Researcher: A phenylalanine on one strand of the target meets both a helix and a strand of this minibinder. The target is an SCPU domain-containing protein from an Acidobacteriota bacterium, possibly just one domain of it.

Target sequence: MRIRITAITLTQLIAAPIFAAVSTANLNVTASVGASCTITTLPVAFGAYDPVGSNLSAPLNGTGTVTVSCTRGAAATVDLGNGSNFGSASRRMSSGGDFLGYALYKDSARTQVWGSGMAGGSTTSYFALTKGATALTVYGAVPQAQDVGVGSYSDSIVANINY

Starting binder: MRVVIEKPDSLWDEFIEILKEIYEEYPDLLAQHDDAGVVMRREGGRVRLVVTPPDTREFREMLREMLRRFRRL

Backbone model:
């Protein structure tokens, strides 16, 4: 008399309840923004200088533009150099070894020379309330009654924005 | 609109401090505008400040507060 007892153990897969565990840490993320400025120019073009006619007793006035923009909140100064032909304590335009003196001013009354402080005149201060471009007028004058020859007179001025 | 303020040159540092205060207090407003620069000149013992603001209500309110602080100098 053969008795076969087969015990089958049914292993139940019990789905464990899902626990939401959260572990947190802070990741520091940093950046910096430095001051950055740009400068562009439009020329001072005086036109015709007539030292024996209209400019015998009156200066020849002209204007140009320095346009600046900076990172918001930047403080800067704008200076104008003496030019490539500076001499006799004056900015000068040249034509073939002849020189025509001129001046550049910060104001429309032409009383405050725009310069570098180190090379004469004074700078213009700028504060960027916004990142927008600001046009600064350059007021120029060619003094009256200069004895100069026929020619085309020119000079090159460096405009700097210091920040 | 163009606003011009003139004060004695001895007040230069106070001018800069007020501009920095305004910059710190109005960051969202100032970020929305591209056309409001400040030009300061030191000439003949005076400081001349020029502002060319946009003509919006919010910017005019900030400018009034800025001018109020400058006038107390």
């Amino acid at each position: 008399m053969r008795i076969r007892i087969t015990a089958i153990t049914l292993t139940q897969l019990i789905a464990a309840p899902i626990f939401a565990a959260v572990s947190t840490a802070n990741l520091n993320v940093t950046a910096s923004v430095g001051a950055s400025c740009t400068i562009t120019t439009l020329p001072v073009a005086f036109g015709a200088y007539d030292p024996v006619g209209s400019n015998l007793s009156a200066p020849l006035n002209g204007t140009g533009t320095v346009t600046v923009s900076c990172t918001r909140g930047a403080a800067a100064t704008v200076d104008l150099g003496n030019g490539s032909n500076f001499g006799s304590a004056s900015r000068r335009m040249s034509s073939g070894g002849d020189f025509l003196g001129y001046a550049l001013y910060k104001d429309s009354a032409r009383t405050q020379v725009w310069g570098s402080g180190m090379a004469g005149g004074s700078t213009t201060s700028y504060f960027a309330l916004t990142k927008g471009a600001t046009a600064l007028t350059v007021y120029g004058a060619v003094p009256q009654a200069q004895d100069v020859g026929v020619g085309s007179y020119s000079d090159s001025i460096v405009a700097n924005i210091n920040y | 609109m163009r606003v011009v303020i003139e004060k004695p040159d001895s007040l230069w540092d106070e001018f800069i401090e007020i501009l920095k205060e305004i910059y710190e207090e109005y960051p969202d407003l100032l970020a929305q505008h591209d056309d409001a620069g400040v030009v300061m000149r030191r000439e003949g013992g005076r400081v001349r400040l020029v502002v060319t603001p946009p003509d919006t209500r919010e910017f005019r309110e900030m400018l009034r507060e800025m001018l109020r602080r400058f006038r107390r100098l």

Modeller: That is the target's Phe127, in a stretch that pairs backbone to backbone with binder strand 2. All structures and binding outcomes here are computed, not measured.

Researcher: Binder Arg41, on strand 2, rests against target Lys106 and hydrogen bonds to its backbone. What does p.Arg41Tyr do?

Modeller: Predicted affinity decreases, and the variant has no reliable placement. A rigid ring may fit poorly where a flexible polar chain reaches the backbone.

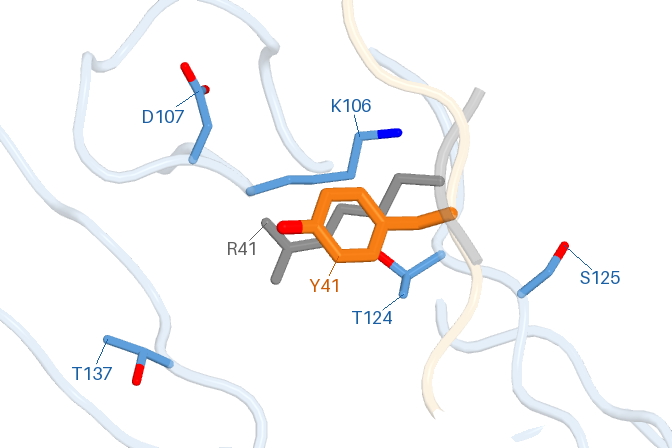
The p.Arg41Tyr edit near target Lys106, Thr124 and Ser125, with the old side chain gray, the new one orange and target residues blue. Each close-up shows one of several predicted models, with close polar atoms joined by dashes; the text goes by what most predictions agree on, which may be fewer bonds.

Researcher: Leu19, in binder helix 1, packs against target Phe127. How about p.Leu19Tyr?

Modeller: It is predicted to impair binding severely. The docking becomes uncertain, perhaps because tyrosine brings extra bulk and a hydroxyl to a nonpolar contact.

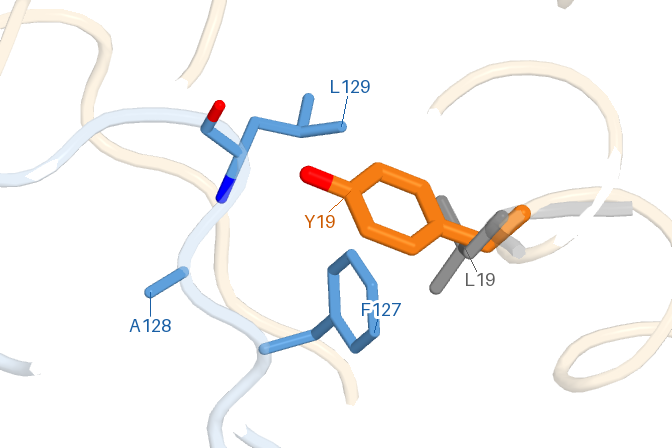
The p.Leu19Tyr variant laid onto the parent's pose, beside target Phe127, Ala128 and Leu129.

Researcher: And p.Met40Leu? This strand 2 methionine touches target Ser125, and their backbones hydrogen bond.

Modeller: The predicted effect is negative, with no dependable pose. Leucine can make the same backbone bonds, so its shorter, branched side chain is the likelier problem.

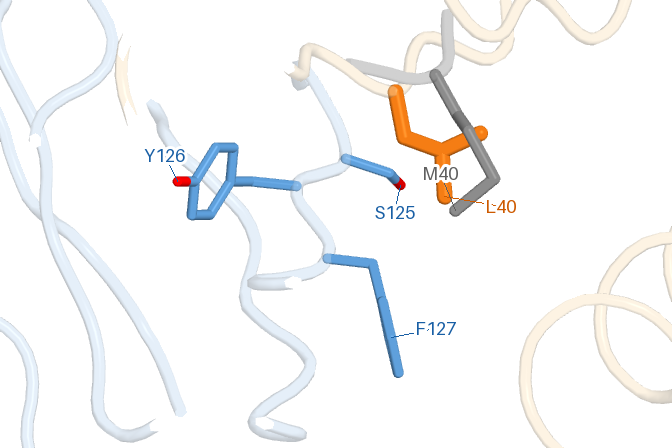
The p.Met40Leu variant laid onto the parent's pose, beside target Ser125, Tyr126 and Phe127.

Researcher: What if p.Leu19Ile changes the leucine that meets target Phe127?

Modeller: That variant is expected to be a weaker binder, and its position is unsettled. Isoleucine is equally large but branches nearer the backbone, so shape probably matters here.

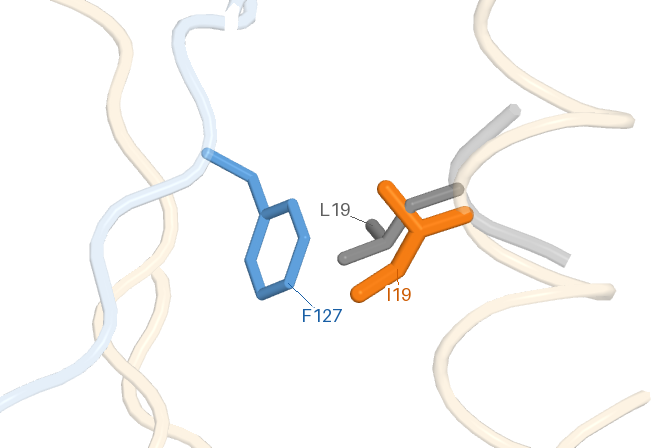
The p.Leu19Ile edit beside target Phe127.

Researcher: On binder strand 2, Val39 contacts target Leu136 and Glu43 contacts target Gln112. What about p.Val39Phe with p.Glu43Met?

Modeller: Predicted affinity decreases sharply, and no trustworthy complex emerges. The ring might crowd the paired strands, but the two edits cannot be judged separately.

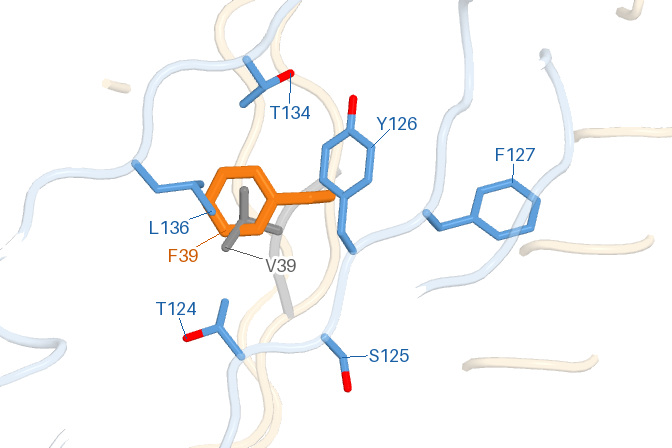
The p.Val39Phe edit, with the variant laid onto the parent's pose, near target Tyr126, Thr134 and Leu136.

Researcher: Leu30, in binder helix 2, lies against Leu129 in a target loop. How does p.Leu30Lys fare?

Modeller: The predicted effect is strongly negative, leaving the binding mode unclear. Losing the leucine pairing probably hurts, and the new charge may repel nearby target Arg72.

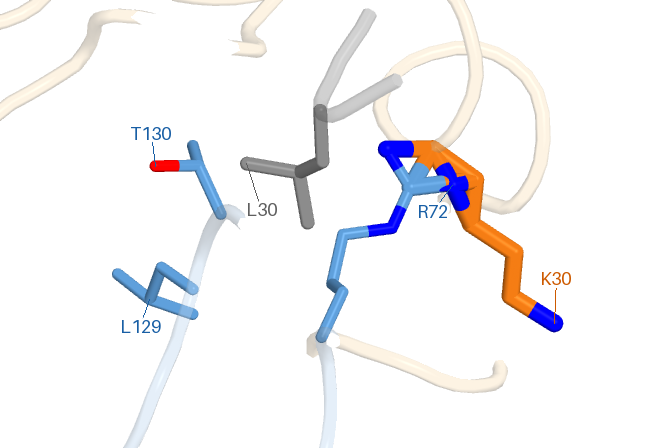
The p.Leu30Lys edit near target Arg72, Leu129 and Thr130.

Researcher: And p.Leu30Pro, at that same contact with target Leu129?

Modeller: It is expected to be a much weaker binder, again without a firm pose. Proline is nonpolar, but it lacks leucine's reach and may distort the helix.

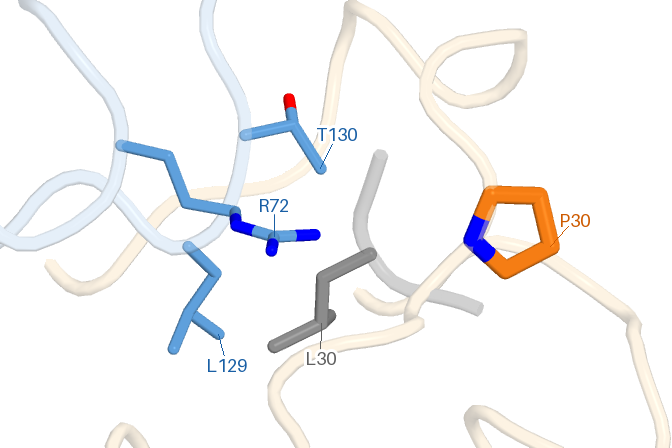
The p.Leu30Pro edit near target Arg72, Leu129 and Thr130.

Researcher: Suppose p.Leu30His replaces that partner of target Leu129, together with p.Ala31Ser, where the alanine only grazes target Arg72.

Modeller: Together they are predicted to impair binding greatly, and the arrangement is uncertain. The serine's share is unknown, though loss of leucine packing would fit all three replacements at position 30.

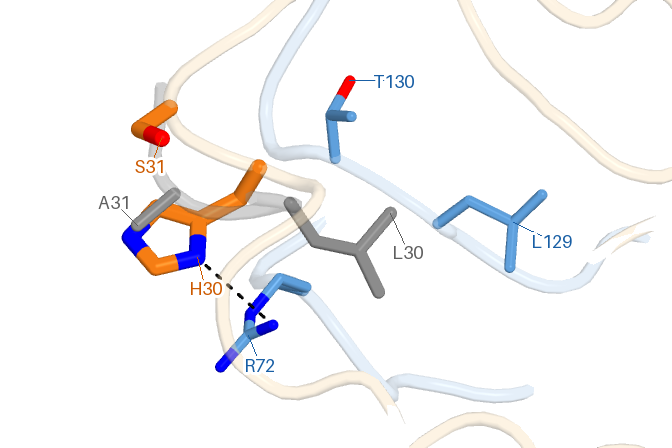
The p.Leu30His and p.Ala31Ser edits near target Arg72, Leu129 and Thr130.

Researcher: Lys20, in binder helix 1, just brushes target Phe127. What happens with p.Lys20Pro?

Modeller: Predicted affinity decreases steeply, with no credible docking. So slight a contact hardly explains that. More likely, proline, lacking a backbone NH, disrupts the helix that carries Leu19.

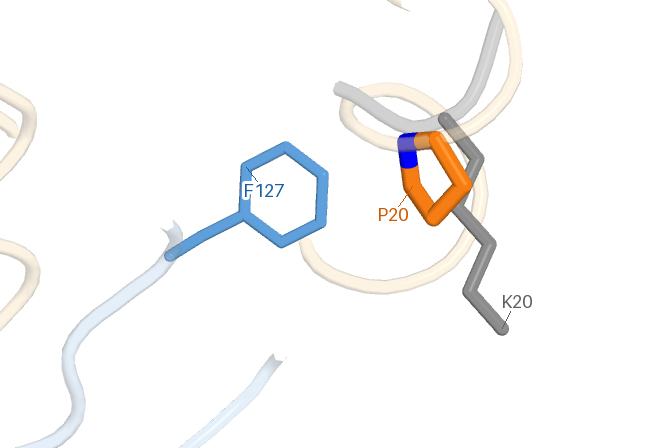
The p.Lys20Pro edit beside target Phe127.

Researcher: What of p.Arg41Asn, replacing the arginine that packs against target Lys106 and bonds to its backbone?

Modeller: The predicted effect is positive, and this variant becomes the parent. Asn41 still lies against Lys106, and trades the backbone bond for a hydrogen bond to target Thr124. A small neutral amide plausibly avoids both arginine's charge beside a lysine and tyrosine's bulk.

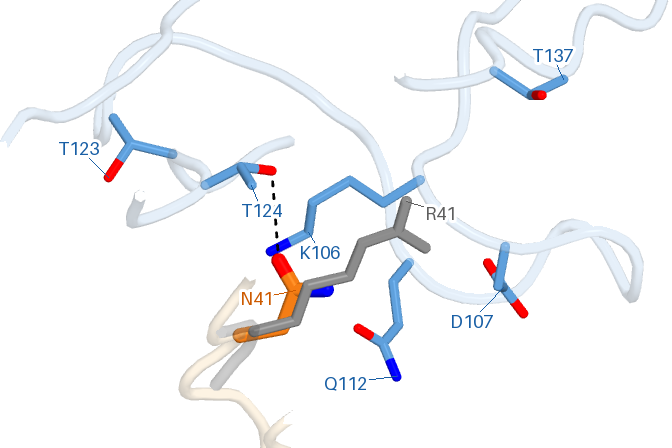
The p.Arg41Asn edit among target Lys106, Gln112 and Thr124.

Researcher: On this parent, Leu19 still meets target Phe127. What does p.Leu19Phe give?

Modeller: It is predicted to impair binding, so leucine stays. Phe19 reaches target Phe127 and Leu129, and binder Ile16 also meets Phe127. Binder Tyr23 shifts its hydrogen bonding from the target backbone at Arg72 to that at Gly73 and Ala128, while binder Leu30 loses Leu129. The ring seems to gain contacts by displacing its neighbours.

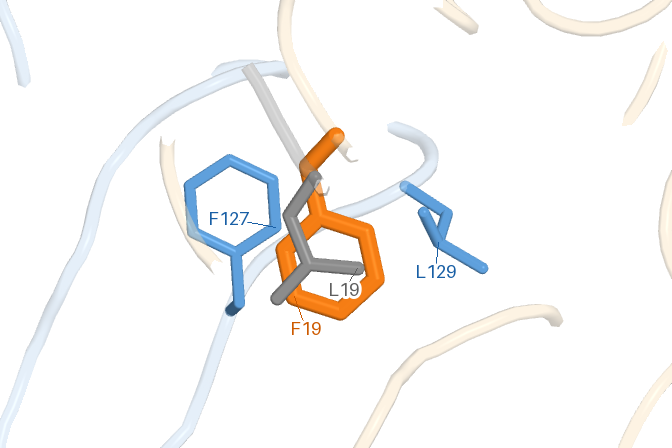
The p.Leu19Phe edit beside target Phe127 and Leu129.

Researcher: Tyr23, in binder helix 1, touches target Arg72, Gly73 and Phe127 and bonds to the Arg72 backbone. Binder Glu43 now touches target Gln112 and hydrogen bonds to Ser122. What about p.Tyr23Glu with p.Glu43His?

Modeller: Predicted affinity increases, and both edits enter the parent. Glu23 keeps the packing and swaps the backbone bond for a salt bridge to Arg72. His43 stays against Gln112 without the Ser122 bond, and binder Lys20 now packs against Phe127. The charge pair is an appealing explanation, but neither edit is isolated.

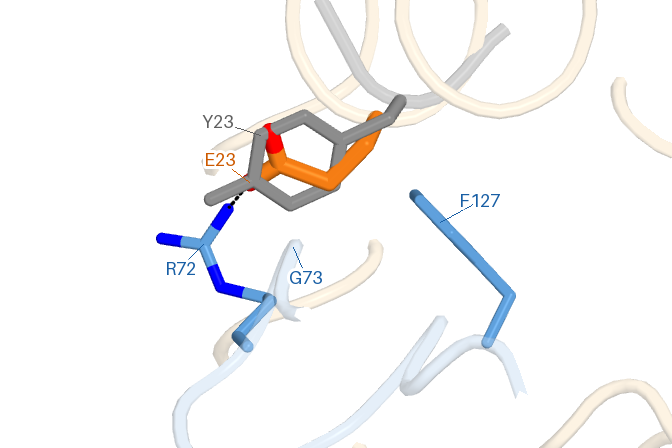
The p.Tyr23Glu edit beside target Arg72, Gly73 and Phe127.

Researcher: Binder loop residue Asp34 now only skims the target loop from Thr130 to Ala133, while His43 rests on target Gln112. How do p.Asp34Tyr and p.His43Tyr do together?

Modeller: The pair is expected to make a far weaker binder, whose placement is doubtful. These light contacts do not explain it. Replacing aspartate could reshape the binder loop, but either tyrosine may be responsible.

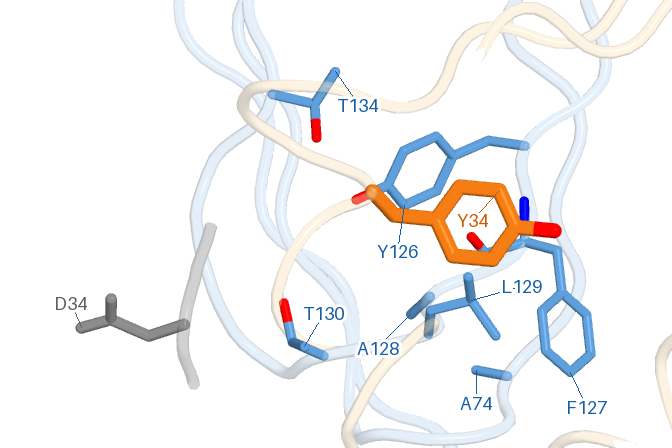
The p.Asp34Tyr edit, with the variant laid onto the parent's pose, near target Leu129, Thr130 and Thr134.

Researcher: Binder Glu23 forms that salt bridge with target Arg72 and touches Gly73 and Phe127. What follows from p.Glu23Arg?

Modeller: The predicted effect is negative, and large. Arg23 still touches Arg72 and Gly73 but loses Phe127, and puts two positive charges close together. Binder Pro27 gains a backbone hydrogen bond to Arg72, apparently too little to offset repulsion replacing attraction.

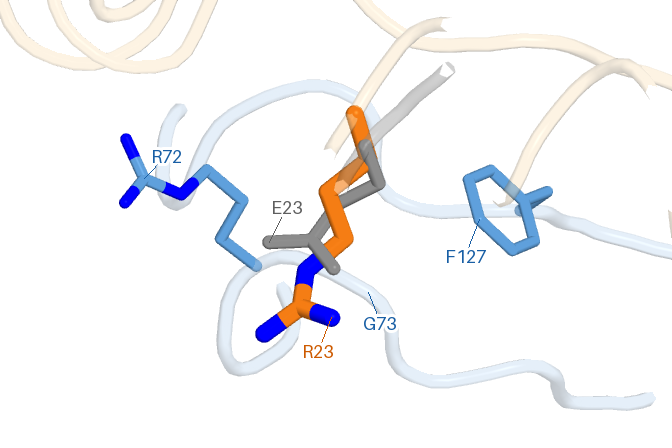
The p.Glu23Arg edit beside target Arg72, Gly73 and Phe127.

Researcher: Trp12, in binder helix 1, leans on target Ser125. And p.Trp12Phe?

Modeller: This is predicted to improve binding, and it is carried forward. Phe12 meets the same serine, so the contacts give no clear reason. The smaller ring may simply fit more easily.

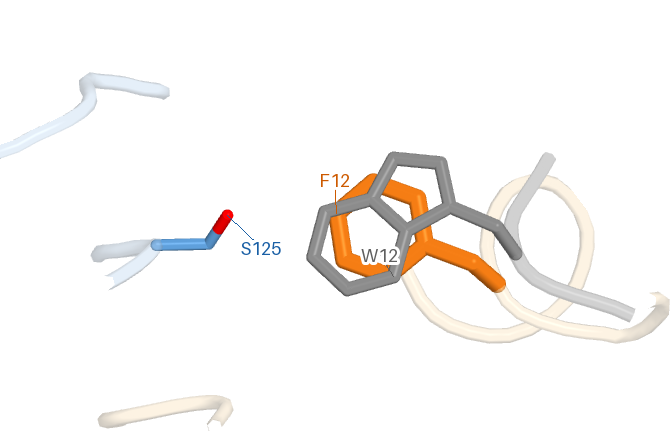
The p.Trp12Phe edit beside target Ser125.

Researcher: Pro27, in binder helix 2, makes glancing contact with target Arg72. What about p.Pro27Ser?

Modeller: Predicted affinity is essentially unchanged, and the parent keeps proline. Serine touches Arg72 just as lightly, suggesting that neither side chain contributes much there.

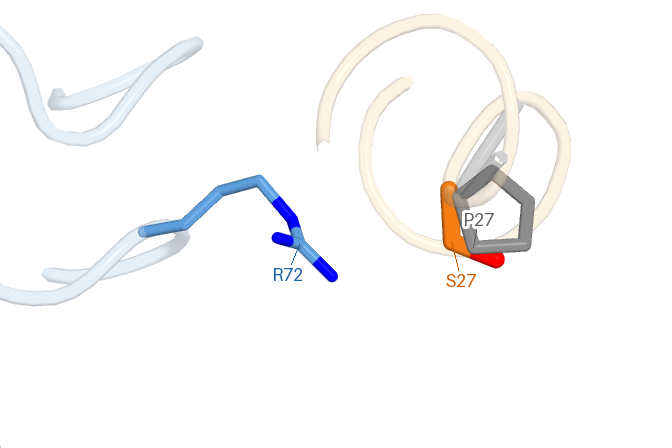
The p.Pro27Ser edit beside target Arg72.

Researcher: Which design is best overall?

Modeller: The one carrying p.Trp12Phe, p.Tyr23Glu, p.Arg41Asn and p.Glu43His. It is expected to be a much stronger binder than the start, and its interface is modelled with confidence.

Final binder: MRVVIEKPDSLFDEFIEILKEIEEEYPDLLAQHDDAGVVMNRHGGRVRLVVTPPDTREFREMLREMLRRFRRL

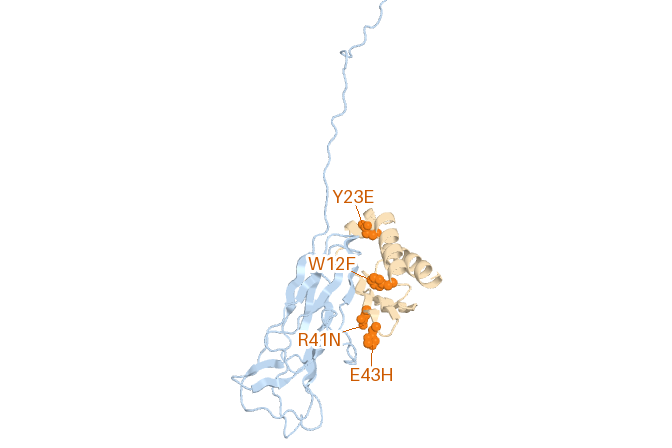
The whole final complex, with the target pale blue, the binder pale orange and side chains that differ from the start as orange spheres.

Researcher: So what does this target want from a binder?

Modeller: The predictions favor a paired strand with close nonpolar packing beside it. Binder Val38 and Met40 bond to the target backbone at Phe127 and Ser125, Val39 covers target Leu136, and binder residues 34 to 36 hydrogen bond to the loop at Thr130 and Gly132. Methionine is preferred over leucine at binder position 40, and leucine suits both position 19, against Phe127, and position 30, against Leu129.

Around that core, they favor phenylalanine over tryptophan at 12 and a small neutral amide at 41, which in the final model bonds to target Lys106 and Gln112. Glutamate at 23, facing target Arg72, is favored in combination with histidine at 43. They disfavor rings or isoleucine at 19, tyrosine at 41, positive charge at 23 or 30, and proline at 20 or 30.